Researcher: The target is ribonuclease H from Acidithiobacillus ferrooxidans.

Target sequence: MPEKIIELFTDGGCRGNPGIGAWGVWLRLAGQERVLWGFVPETTNNRMELTAALRGLEALKRPSAVRVISDSRYLRDGMTQWLAGWQRRGWRTAGGDAVKNRDIWELLAAVAARHQVQWEWVRGHSGHIENERVDALLNRVMDQYAAGGQAREGEGWL

Starting minibinder: MKKELKEDVLVEGHDMLDSGKYNVKEVLVRILEKIKDNLNIDDVIEILEEMYEESDEDEKKFIKEIIKVFKEKKEKGNHDLEELKKEIQ

Computed backbone of the complex, before any changes:
């Protein structure tokens, strides 16, 4: 029988680059939802995009069929095109440079391997409602925690 | 080999923009300098479109004009990347 597919709507963002940032994930399955988020006081946009996917997949308690939906081509292309070469070359590019964000990429690769993941890309700010709602969450998180200067995580509602 | 070069170029572009040290023009120039003659105009347009999505509004305006120039040259069969590098600078 076909398995139910969990939807993970992920987004990450940053004000300044580097600067304060946030990640968010909306997990959805069969009418059940969870929303997870984090605030990081000094980070980059790409690190937040990867972290959103990582934390969403880590929240899954059992091996699952999962759609990860993101507006990050970095995330999609890394997981679907670049990862195998990086692992084969010991986390160096073909040109010999060290792969940036290897720390997160290794964790993401490990957790994704426990699931059947489809990596899907949507254009940001283009009317994809779920992506836009997660984006709005990031702005609220950054607005609320920017002055405090401390990393925070939570669970919330869109 | 050419696939790996394209992948490295795309990864490097993401890294340079994400570092906060380079504007989009500087990234494009450095990418084109590293390619030499190993990537075609379609690959460059793909890189530009990706950078467009990740850019602020002022950078988007610049990238949009550059994409337009590259697509026009593609339609005319002009694949001279050195000439296109000069138009970016």
């Amino acid at each position: 029988m076909p398995e139910k597919i969990i939807e993970l709507f992920t987004d990450g963002g940053c004000r300044g680059n580097p600067g304060i940032g946030a990640w968010g994930v909306w997990l959805r399955l069969a009418g059940q939802e969870r929303v997870l988020w984090g605030f990081v006081p000094e980070t980059t946009n790409n690190r937040m995009e990867l972290t959103a996917a990582l934390r969403g997949l880590e929240a899954l308690k059992r091996p699952s069929a999962v759609r990860v939906i993101s507006d990050s081509r970095y995330l999609r292309d890394g997981m679907t095109q670049w990862l195998a070469g990086w692992q084969r070359r010991g986390w160096r590019t073909a040109g010999g440079d060290a792969v940036k964000n290897r720390d997160i990429w290794e964790l993401l690769a490990a957790v994704a391997a426990r699931h059947q993941v489809q990596w899907e890309w949507v254009r940001g700010h283009s009317g994809h409602i779920e992506n836009e709602r997660v984006d709005a969450l990031l702005n609220r998180v950054m607005d609320q925690y920017a002055a405090g200067g401390q990393a925070r995580e939570g669970e919330g509602w869109l | 080999m050419k696939k790996e070069l394209k992948e490295d170029v795309l990864v490097e572009g993401h890294d340079m923009l994400d570092s906060g040290k380079y504007n989009v023009k500087e990234v494009l120039v450095r990418i084109l300098e590293k390619i030499k003659d190993n990537l075609n105009i379609d690959d460059v347009i793909e890189i530009l479109e990706e950078m467009y999505e990740e850019s602020d509004e002022d950078e988007k305006k610049f990238i949009k004009e550059i994409i337009k120039v590259f697509k026009e040259k593609k339609e005319k069969g002009n694949h001279d990347l050195e000439e296109l590098k000069k138009e970016i600078q």

Modeller: All structures and binding outcomes here are computed predictions, not experimental measurements.

Researcher: Is the binder worse after E4D+D8M than the starting design?

Modeller: No, it is predicted to bind about the same, so the starting design stays. In the binder's first helix, the shorter Asp4 still rests on target Ala94 but loses the salt bridge to target Arg89, which binder Glu7 picks up. Binder Met8 trades aspartate's hydrogen bonds to the target backbone for packing against target Gly95. These gains and losses may cancel.

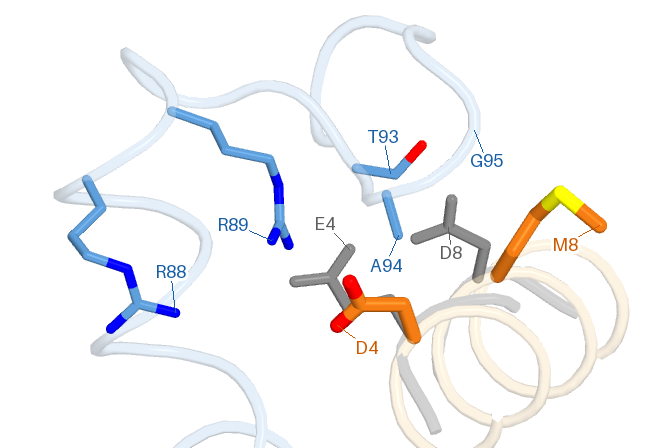
E4D+D8M near target Arg89, Ala94 and Gly95, with old side chains gray, new ones orange and target residues blue. Throughout, dashed lines are the polar contacts of just the one model drawn; only those that persist from model to model count as bonds in the text.

Researcher: Does H14F+L32F+E33V make a tighter or a looser binder?

Modeller: Far looser in the prediction, with no reliable placement on the target. Binder His14 originally lies against target Tyr74, while Leu32 and Glu33, in the binder's second helix, make no lasting target contact. Either the interface or the binder's fold could be suffering.

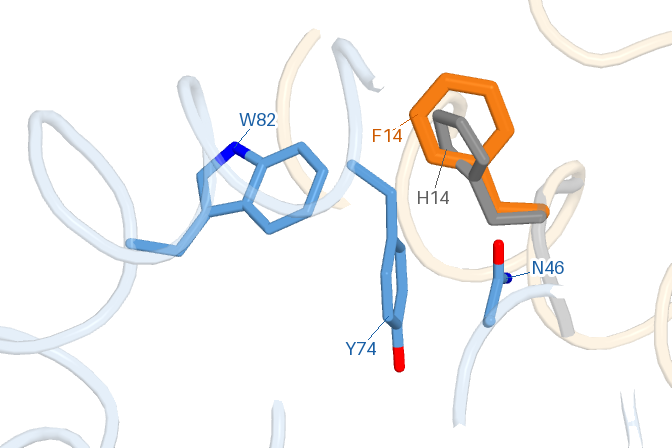
H14F with target Asn46, Tyr74 and Trp82.

Researcher: Does K3A+D8M+H14Y outperform the starting design?

Modeller: Yes, it is predicted to bind better and becomes the best design so far. Where histidine meets only target Tyr74, binder Tyr14 also contacts target Arg73, Asp77 and Trp82, hydrogen bonding to Asp77. A ring tipped with a hydroxyl plausibly suits this partly aromatic, partly charged patch. Binder Met8 again meets target Gly95, and binder Ala3 stays off the interface. The pose shifts, with binder Glu7 taking over the target Arg89 salt bridge and hydrogen bonding to target Trp86 and the Ala94 backbone. No mutation is tested alone, so the credit belongs to the set.

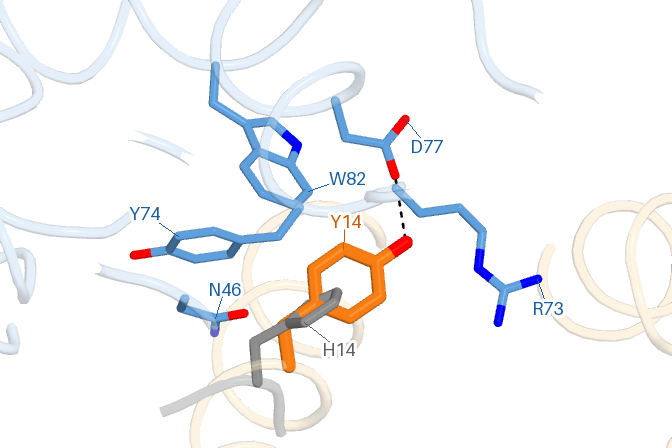
H14Y with target Arg73, Tyr74, Asp77 and Trp82.

Researcher: Is V11F+D18Y worth pursuing on that new design?

Modeller: No, predicted binding is far worse, and no dependable pose emerges. Beforehand, binder Val11 sits against target Trp82, and binder Asp18 hydrogen bonds to target Thr44 and the backbone of Asn45 and Asn46. Large rings may not fit in place of these small side chains.

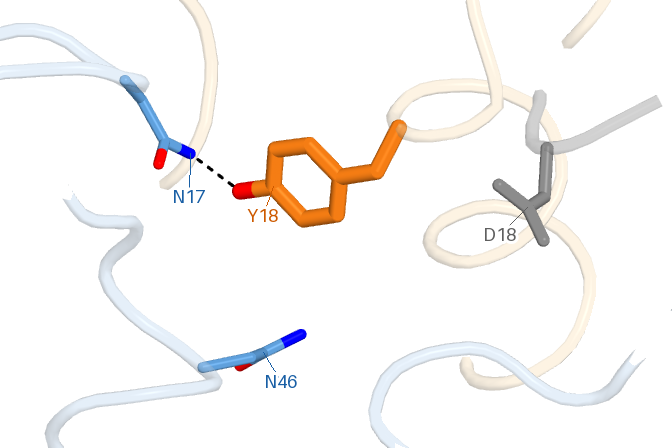
D18Y with target Asn17 and Asn46, the old binder overlaid on the new pose.

Researcher: Is binding worse after M8E+V11L+Y14F+K85L?

Modeller: Yes, it is predicted to be far worse, without a convincing complex. Binder Phe14 lacks the hydroxyl that bonds to target Asp77. The binder also gains a charge where its Met8 meets target Gly95, and bulk where its Val11 meets target Trp82. Binder Lys85 has no regular target partner. Several causes are possible.

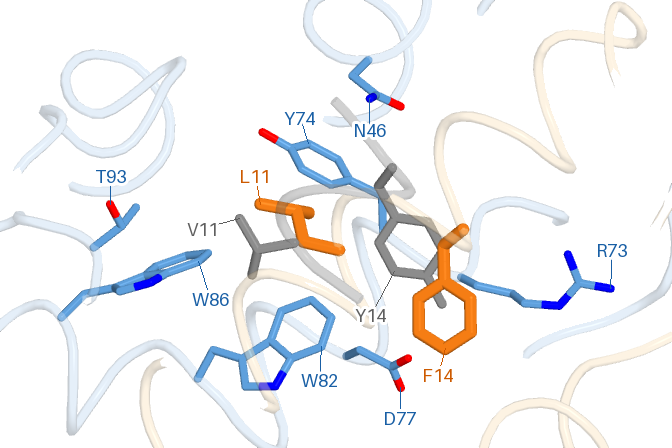
V11L+Y14F with target Tyr74, Asp77, Trp82 and Trp86.

Researcher: Is K6Y+E7V+D18T tighter or looser than the best design so far?

Modeller: Much looser, as modelled, and its position is uncertain. Binder Lys6 only grazes target Gln81, but binder Glu7 and Asp18 each hold a polar network. Valine cannot reproduce the bonds to target Trp86 and Arg89, and threonine may replace aspartate poorly beside target Thr44.

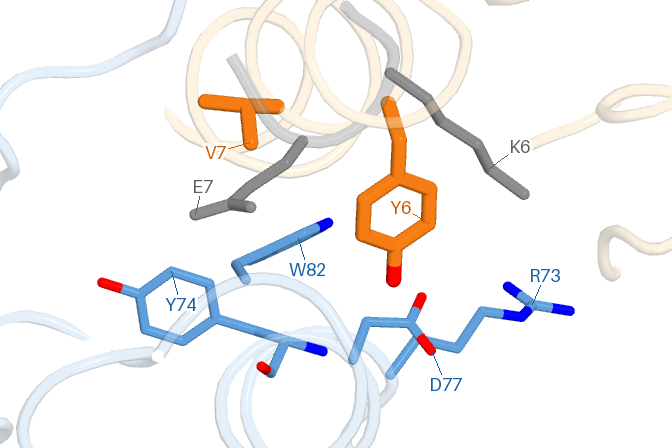
K6Y+E7V with target Arg73, Tyr74, Asp77 and Trp82, the old binder overlaid on the new pose.

Researcher: Does D18H+S19L+E54V outperform the best design so far?

Modeller: No, it is predicted to underperform, and it docks differently. Binder His18 and Leu19 lie against target Ile6 and Leu29, away from the earlier site around target Asn17. In the binder's third helix, Val54 loses glutamate's salt bridge to target Arg76 and its packing against Trp121. The new contacts apparently do not make up for the old ones.

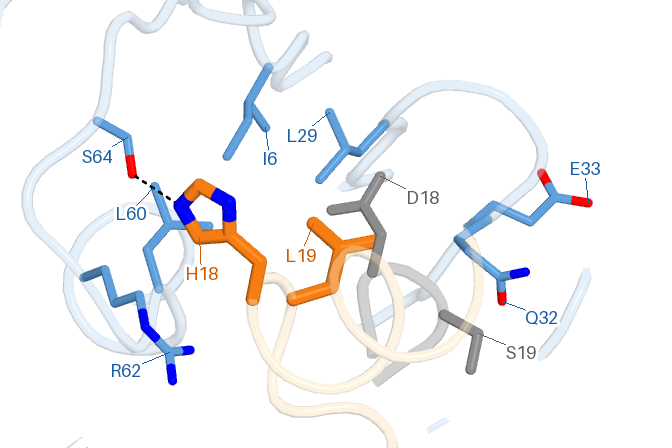
D18H+S19L with target Ile6, Leu29, Gln32 and Ser64, the old binder overlaid on the new pose.

Researcher: Is Y14R+D18Y worth pursuing for binding?

Modeller: No, computed binding is far worse, with no settled pose. Arginine at binder position 14 could in principle pair with target Asp77, but it gives up the ring lying against target Tyr74 and Trp82. Binder Asp18 loses its compact carboxylate too, so either mutation could be responsible.

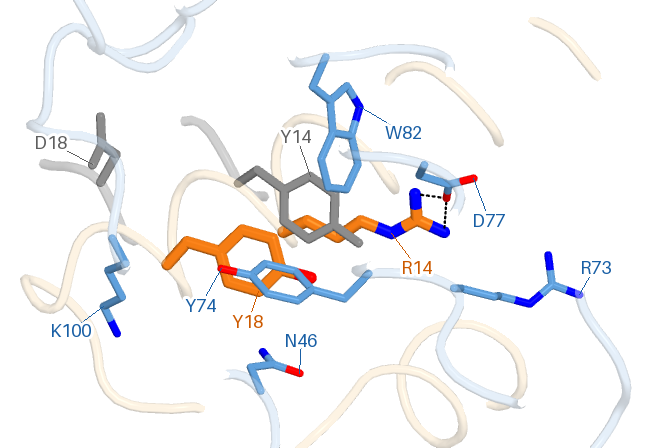
Y14R+D18Y with target Asn46, Tyr74, Asp77 and Trp82, the old binder overlaid on the new pose.

Researcher: Does E4D+M16E leave the binder worse off?

Modeller: Yes, far worse in the prediction, which cannot place it reliably. Binder Glu4 rests on target Ala94, a contact aspartate keeps in the first trial, and binder Met16 has no consistent target partner. The contacts do not explain this result.

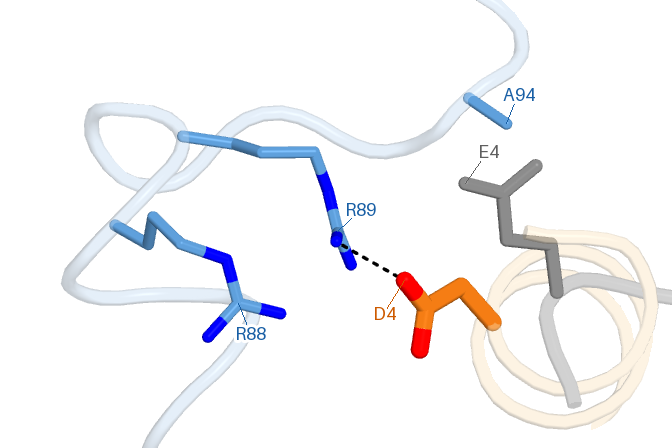
E4D with target Arg88, Arg89 and Ala94.

Researcher: Is E7I+E54Y a tighter or a looser binder?

Modeller: It is expected to be far looser, with no trustworthy pose. Binder Glu7 pairs with target Arg89, and binder Glu54 with target Arg76. Neither replacement is charged, so the binder probably loses an anchor on each of two helices.

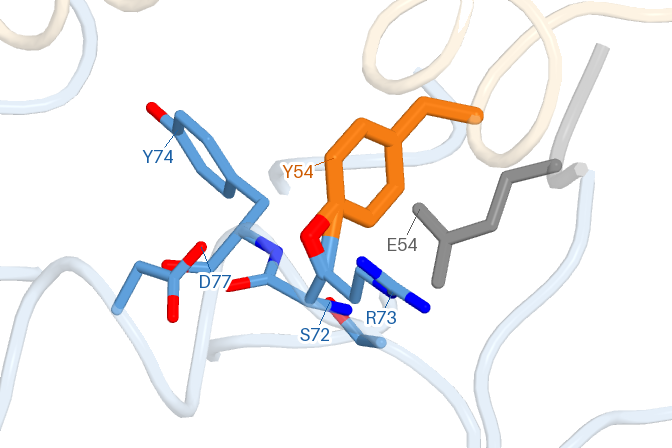
E54Y with target Ser72, Arg73, Tyr74 and Asp77, the old binder overlaid on the new pose.

Researcher: Does Y14F+E50Q+E72K+K74H outperform the best design so far?

Modeller: No, it underperforms badly in the prediction, and its docking is unresolved. Of these binder residues, only Tyr14 consistently touches the target. Losing its hydrogen bond to target Asp77 is a plausible cause, as every Phe14 variant fares poorly, although each carries other mutations.

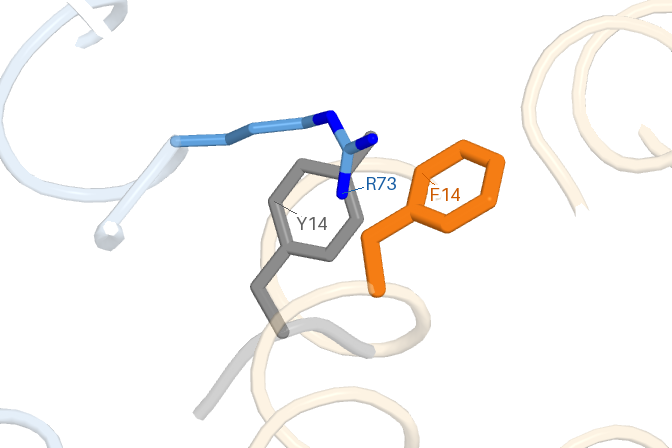
Y14F with target Arg73, the old binder overlaid on the new pose.

Researcher: Is E4M+D15S worth pursuing?

Modeller: No, it is predicted to bind far worse and finds no clear pose. Binder Asp15 forms a salt bridge with target Lys100 that neutral serine cannot make. That may matter, but the change at binder Glu4, against target Ala94, could contribute too.

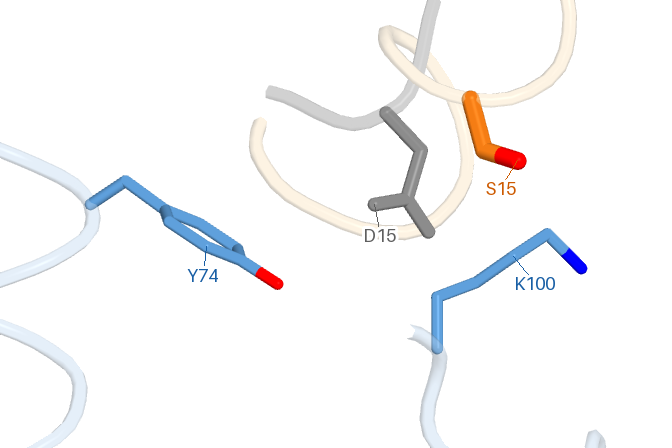
D15S with target Tyr74 and Lys100.

Researcher: Is the binder worse after E4D+G13V?

Modeller: No, it is predicted to bind far better and becomes the best design so far. Binder Asp4 keeps the contact with target Ala94, while binder Val13, like the glycine, has no lasting target contact. The gains appear elsewhere: binder Lys34 meets target Gly95 and forms a salt bridge with target Asp97, and binder Ser55 hydrogen bonds to target Arg73. Replacing a flexible glycine may steady the first helix or its packing within the binder, though that mutation is not isolated.

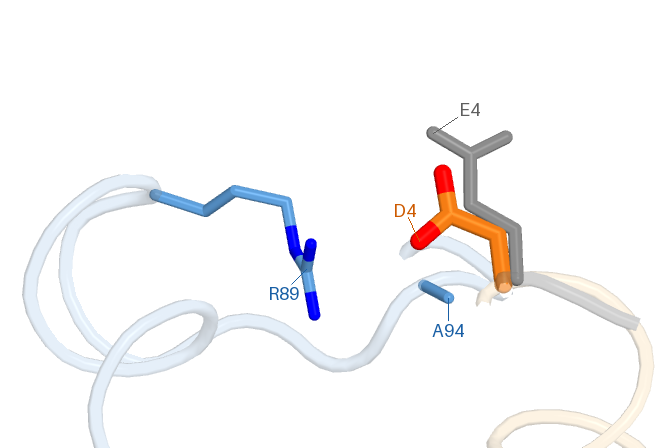
E4D with target Arg89 and Ala94.

Researcher: Relative to that design, is D4E+R30K+Y52F+E75K tighter or looser?

Modeller: Neither; predicted affinity is about the same, and the mutations are not kept. Either acid at binder position 4 rests on target Ala94. Binder Lys30 loses arginine's salt bridge to target Asp97 but also its closeness to the like-charged target Lys100, perhaps an even trade. Binder positions 52 and 75 remain off the interface.

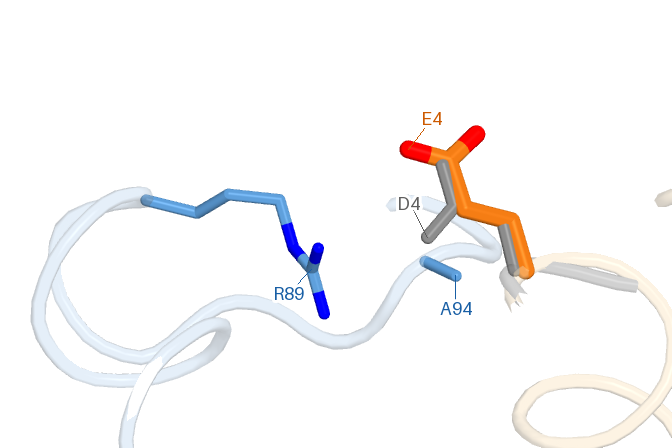
D4E with target Arg89 and Ala94.

Researcher: Does L10D+D18Q+M51E+E54M outperform the best design so far?

Modeller: No, modelled binding is far weaker, with no credible placement. The binder swaps Leu10 for a charge beside target Trp82, lengthens and neutralizes its Asp18, and removes the acid that pairs with target Arg76. Any of these could hurt. Binder Met51 only brushes target Arg73 beforehand.

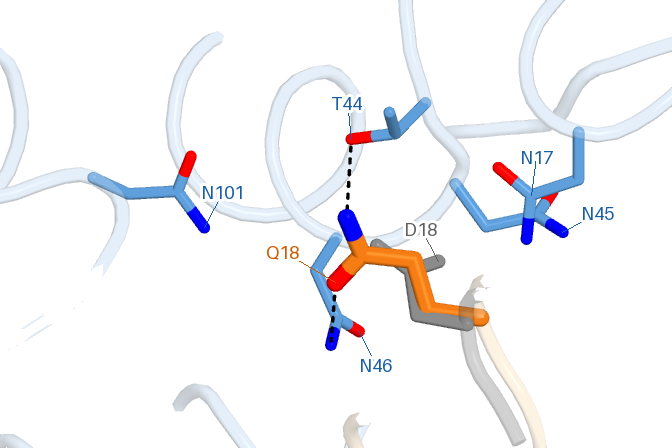
D18Q with target Asn17, Thr44, Asn45 and Asn46.

Researcher: Is E12N+I35V worth pursuing for binding?

Modeller: No, it is predicted to bind far worse, even though binder Asn12 removes a negative charge near target Asp97. Binder position 35 has no regular target contact before or after. Elsewhere, binder Ser19, Lys34 and Glu54 lose contacts with target Asn17, Gly95 and Arg73, respectively. The smaller valine might loosen the binder's internal packing.

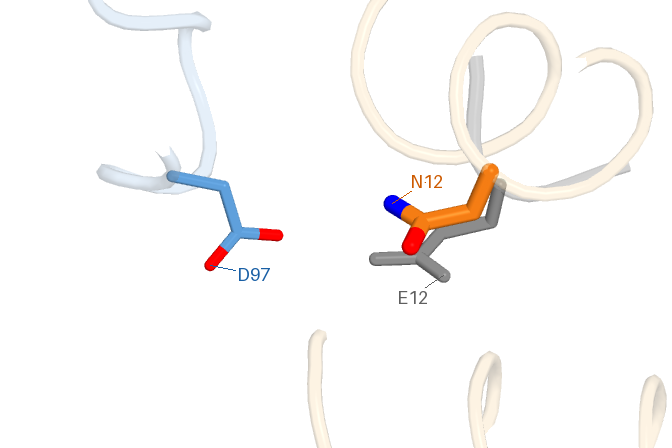
E12N with target Asp97.

Researcher: Is binding worse after E12N+N38K?

Modeller: No, it is computed to be about the same, so the best design so far stays. Binder Asn12 again removes the like charge near target Asp97, and binder loop position 38 stays clear of the target. Since Asn12 is tolerated here, I35V or its combination with E12N seems the likelier cause of the previous loss.

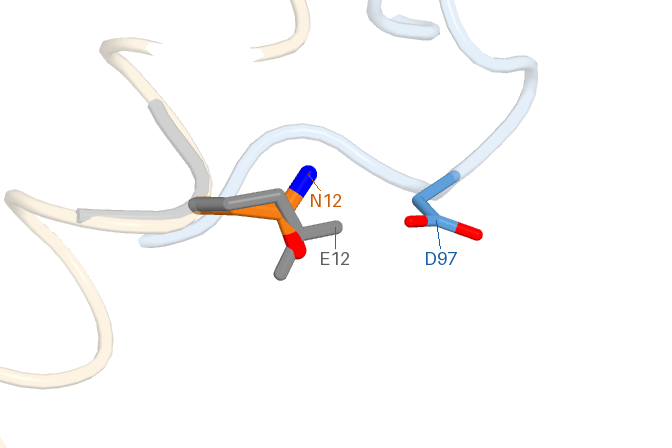
E12N with target Asp97.

Researcher: Is M16E+N38K+I66V tighter or looser?

Modeller: Neither; predicted affinity roughly matches, and it is not carried forward. None of these binder positions holds a target contact before or after, though binder Ser19 loses a backbone hydrogen bond to target Asn17. M16E is tolerated here alongside binder Asp4, so that pair's earlier loss seems to depend on the surrounding sequence.

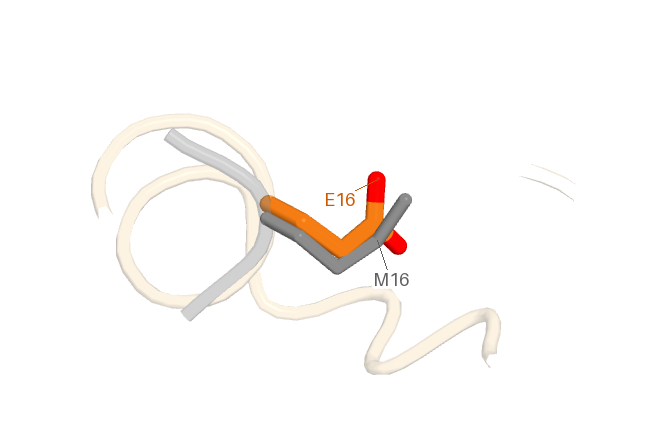
M16E, with no target residue near enough to draw.

Researcher: Does L28A+D37N+S55A+D58K outperform the best design so far?

Modeller: Yes, slightly, according to the prediction, and it is kept. Binder Ala55, in a loop, loses serine's hydrogen bond to target Arg73 and only skims that residue and target Arg123. The other mutated positions make no persistent target contact, so the contacts leave this small gain unexplained.

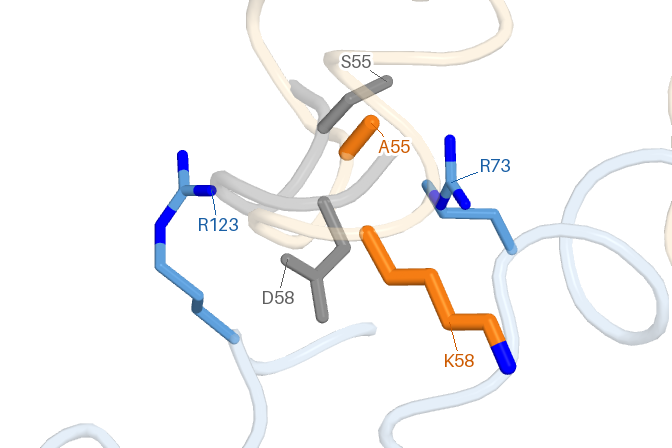
S55A+D58K with target Arg73 and Arg123.

Researcher: Which design is best overall?

Modeller: That one, which carries K3A+E4D+D8M+G13V+H14Y+L28A+D37N+S55A+D58K. It is predicted to bind far better than the start, with a confidently modelled interface.

Final sequence: MKADLKEMVLVEVYDMLDSGKYNVKEVAVRILEKIKNNLNIDDVIEILEEMYEEADEKEKKFIKEIIKVFKEKKEKGNHDLEELKKEIQ

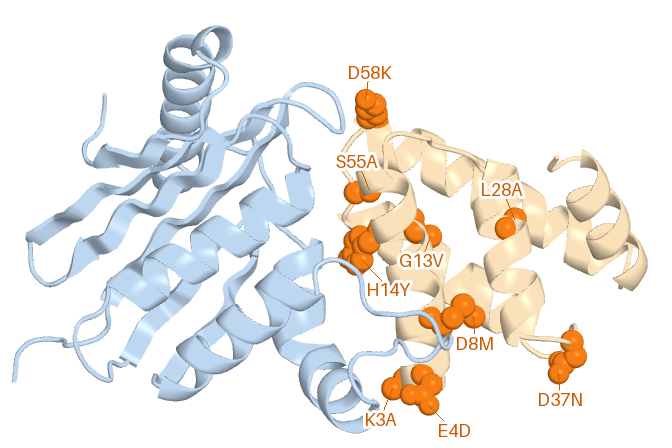
The whole final complex, with the target pale blue, the binder pale orange and side chains that differ from the start as orange spheres.

Researcher: What does this target want from a binder?

Modeller: The predictions favor a first helix that combines hydrophobic packing with well-placed acids. Binder Leu10, Val11 and Tyr14 cover target Trp82, with the tyrosine also reaching target Tyr74 and bonding to Asp77. On one side, binder Glu7 engages target Trp86 and Arg89. On the other, binder Asp18 bonds to target Thr44 and the neighboring backbone, while binder Asp15 lies against target Lys100.

Around that helix, they favor complementary charges: binder Glu54 and Glu59 for target Arg76 and Arg73, and binder Arg30 and Lys34 for target Asp97, although the Arg30 bridge appears dispensable. Binder position 4 accepts either acid, and residues off the interface, such as binder Val13 and Ile35, may support the fold.

The predictions disfavor variants that remove the binder's acids at 7, 15, 18 or 54, replace its Tyr14 with phenylalanine or arginine, enlarge its Val11 or put a charge at its position 10. Those mutations all come in combinations, so each individual preference remains an inference.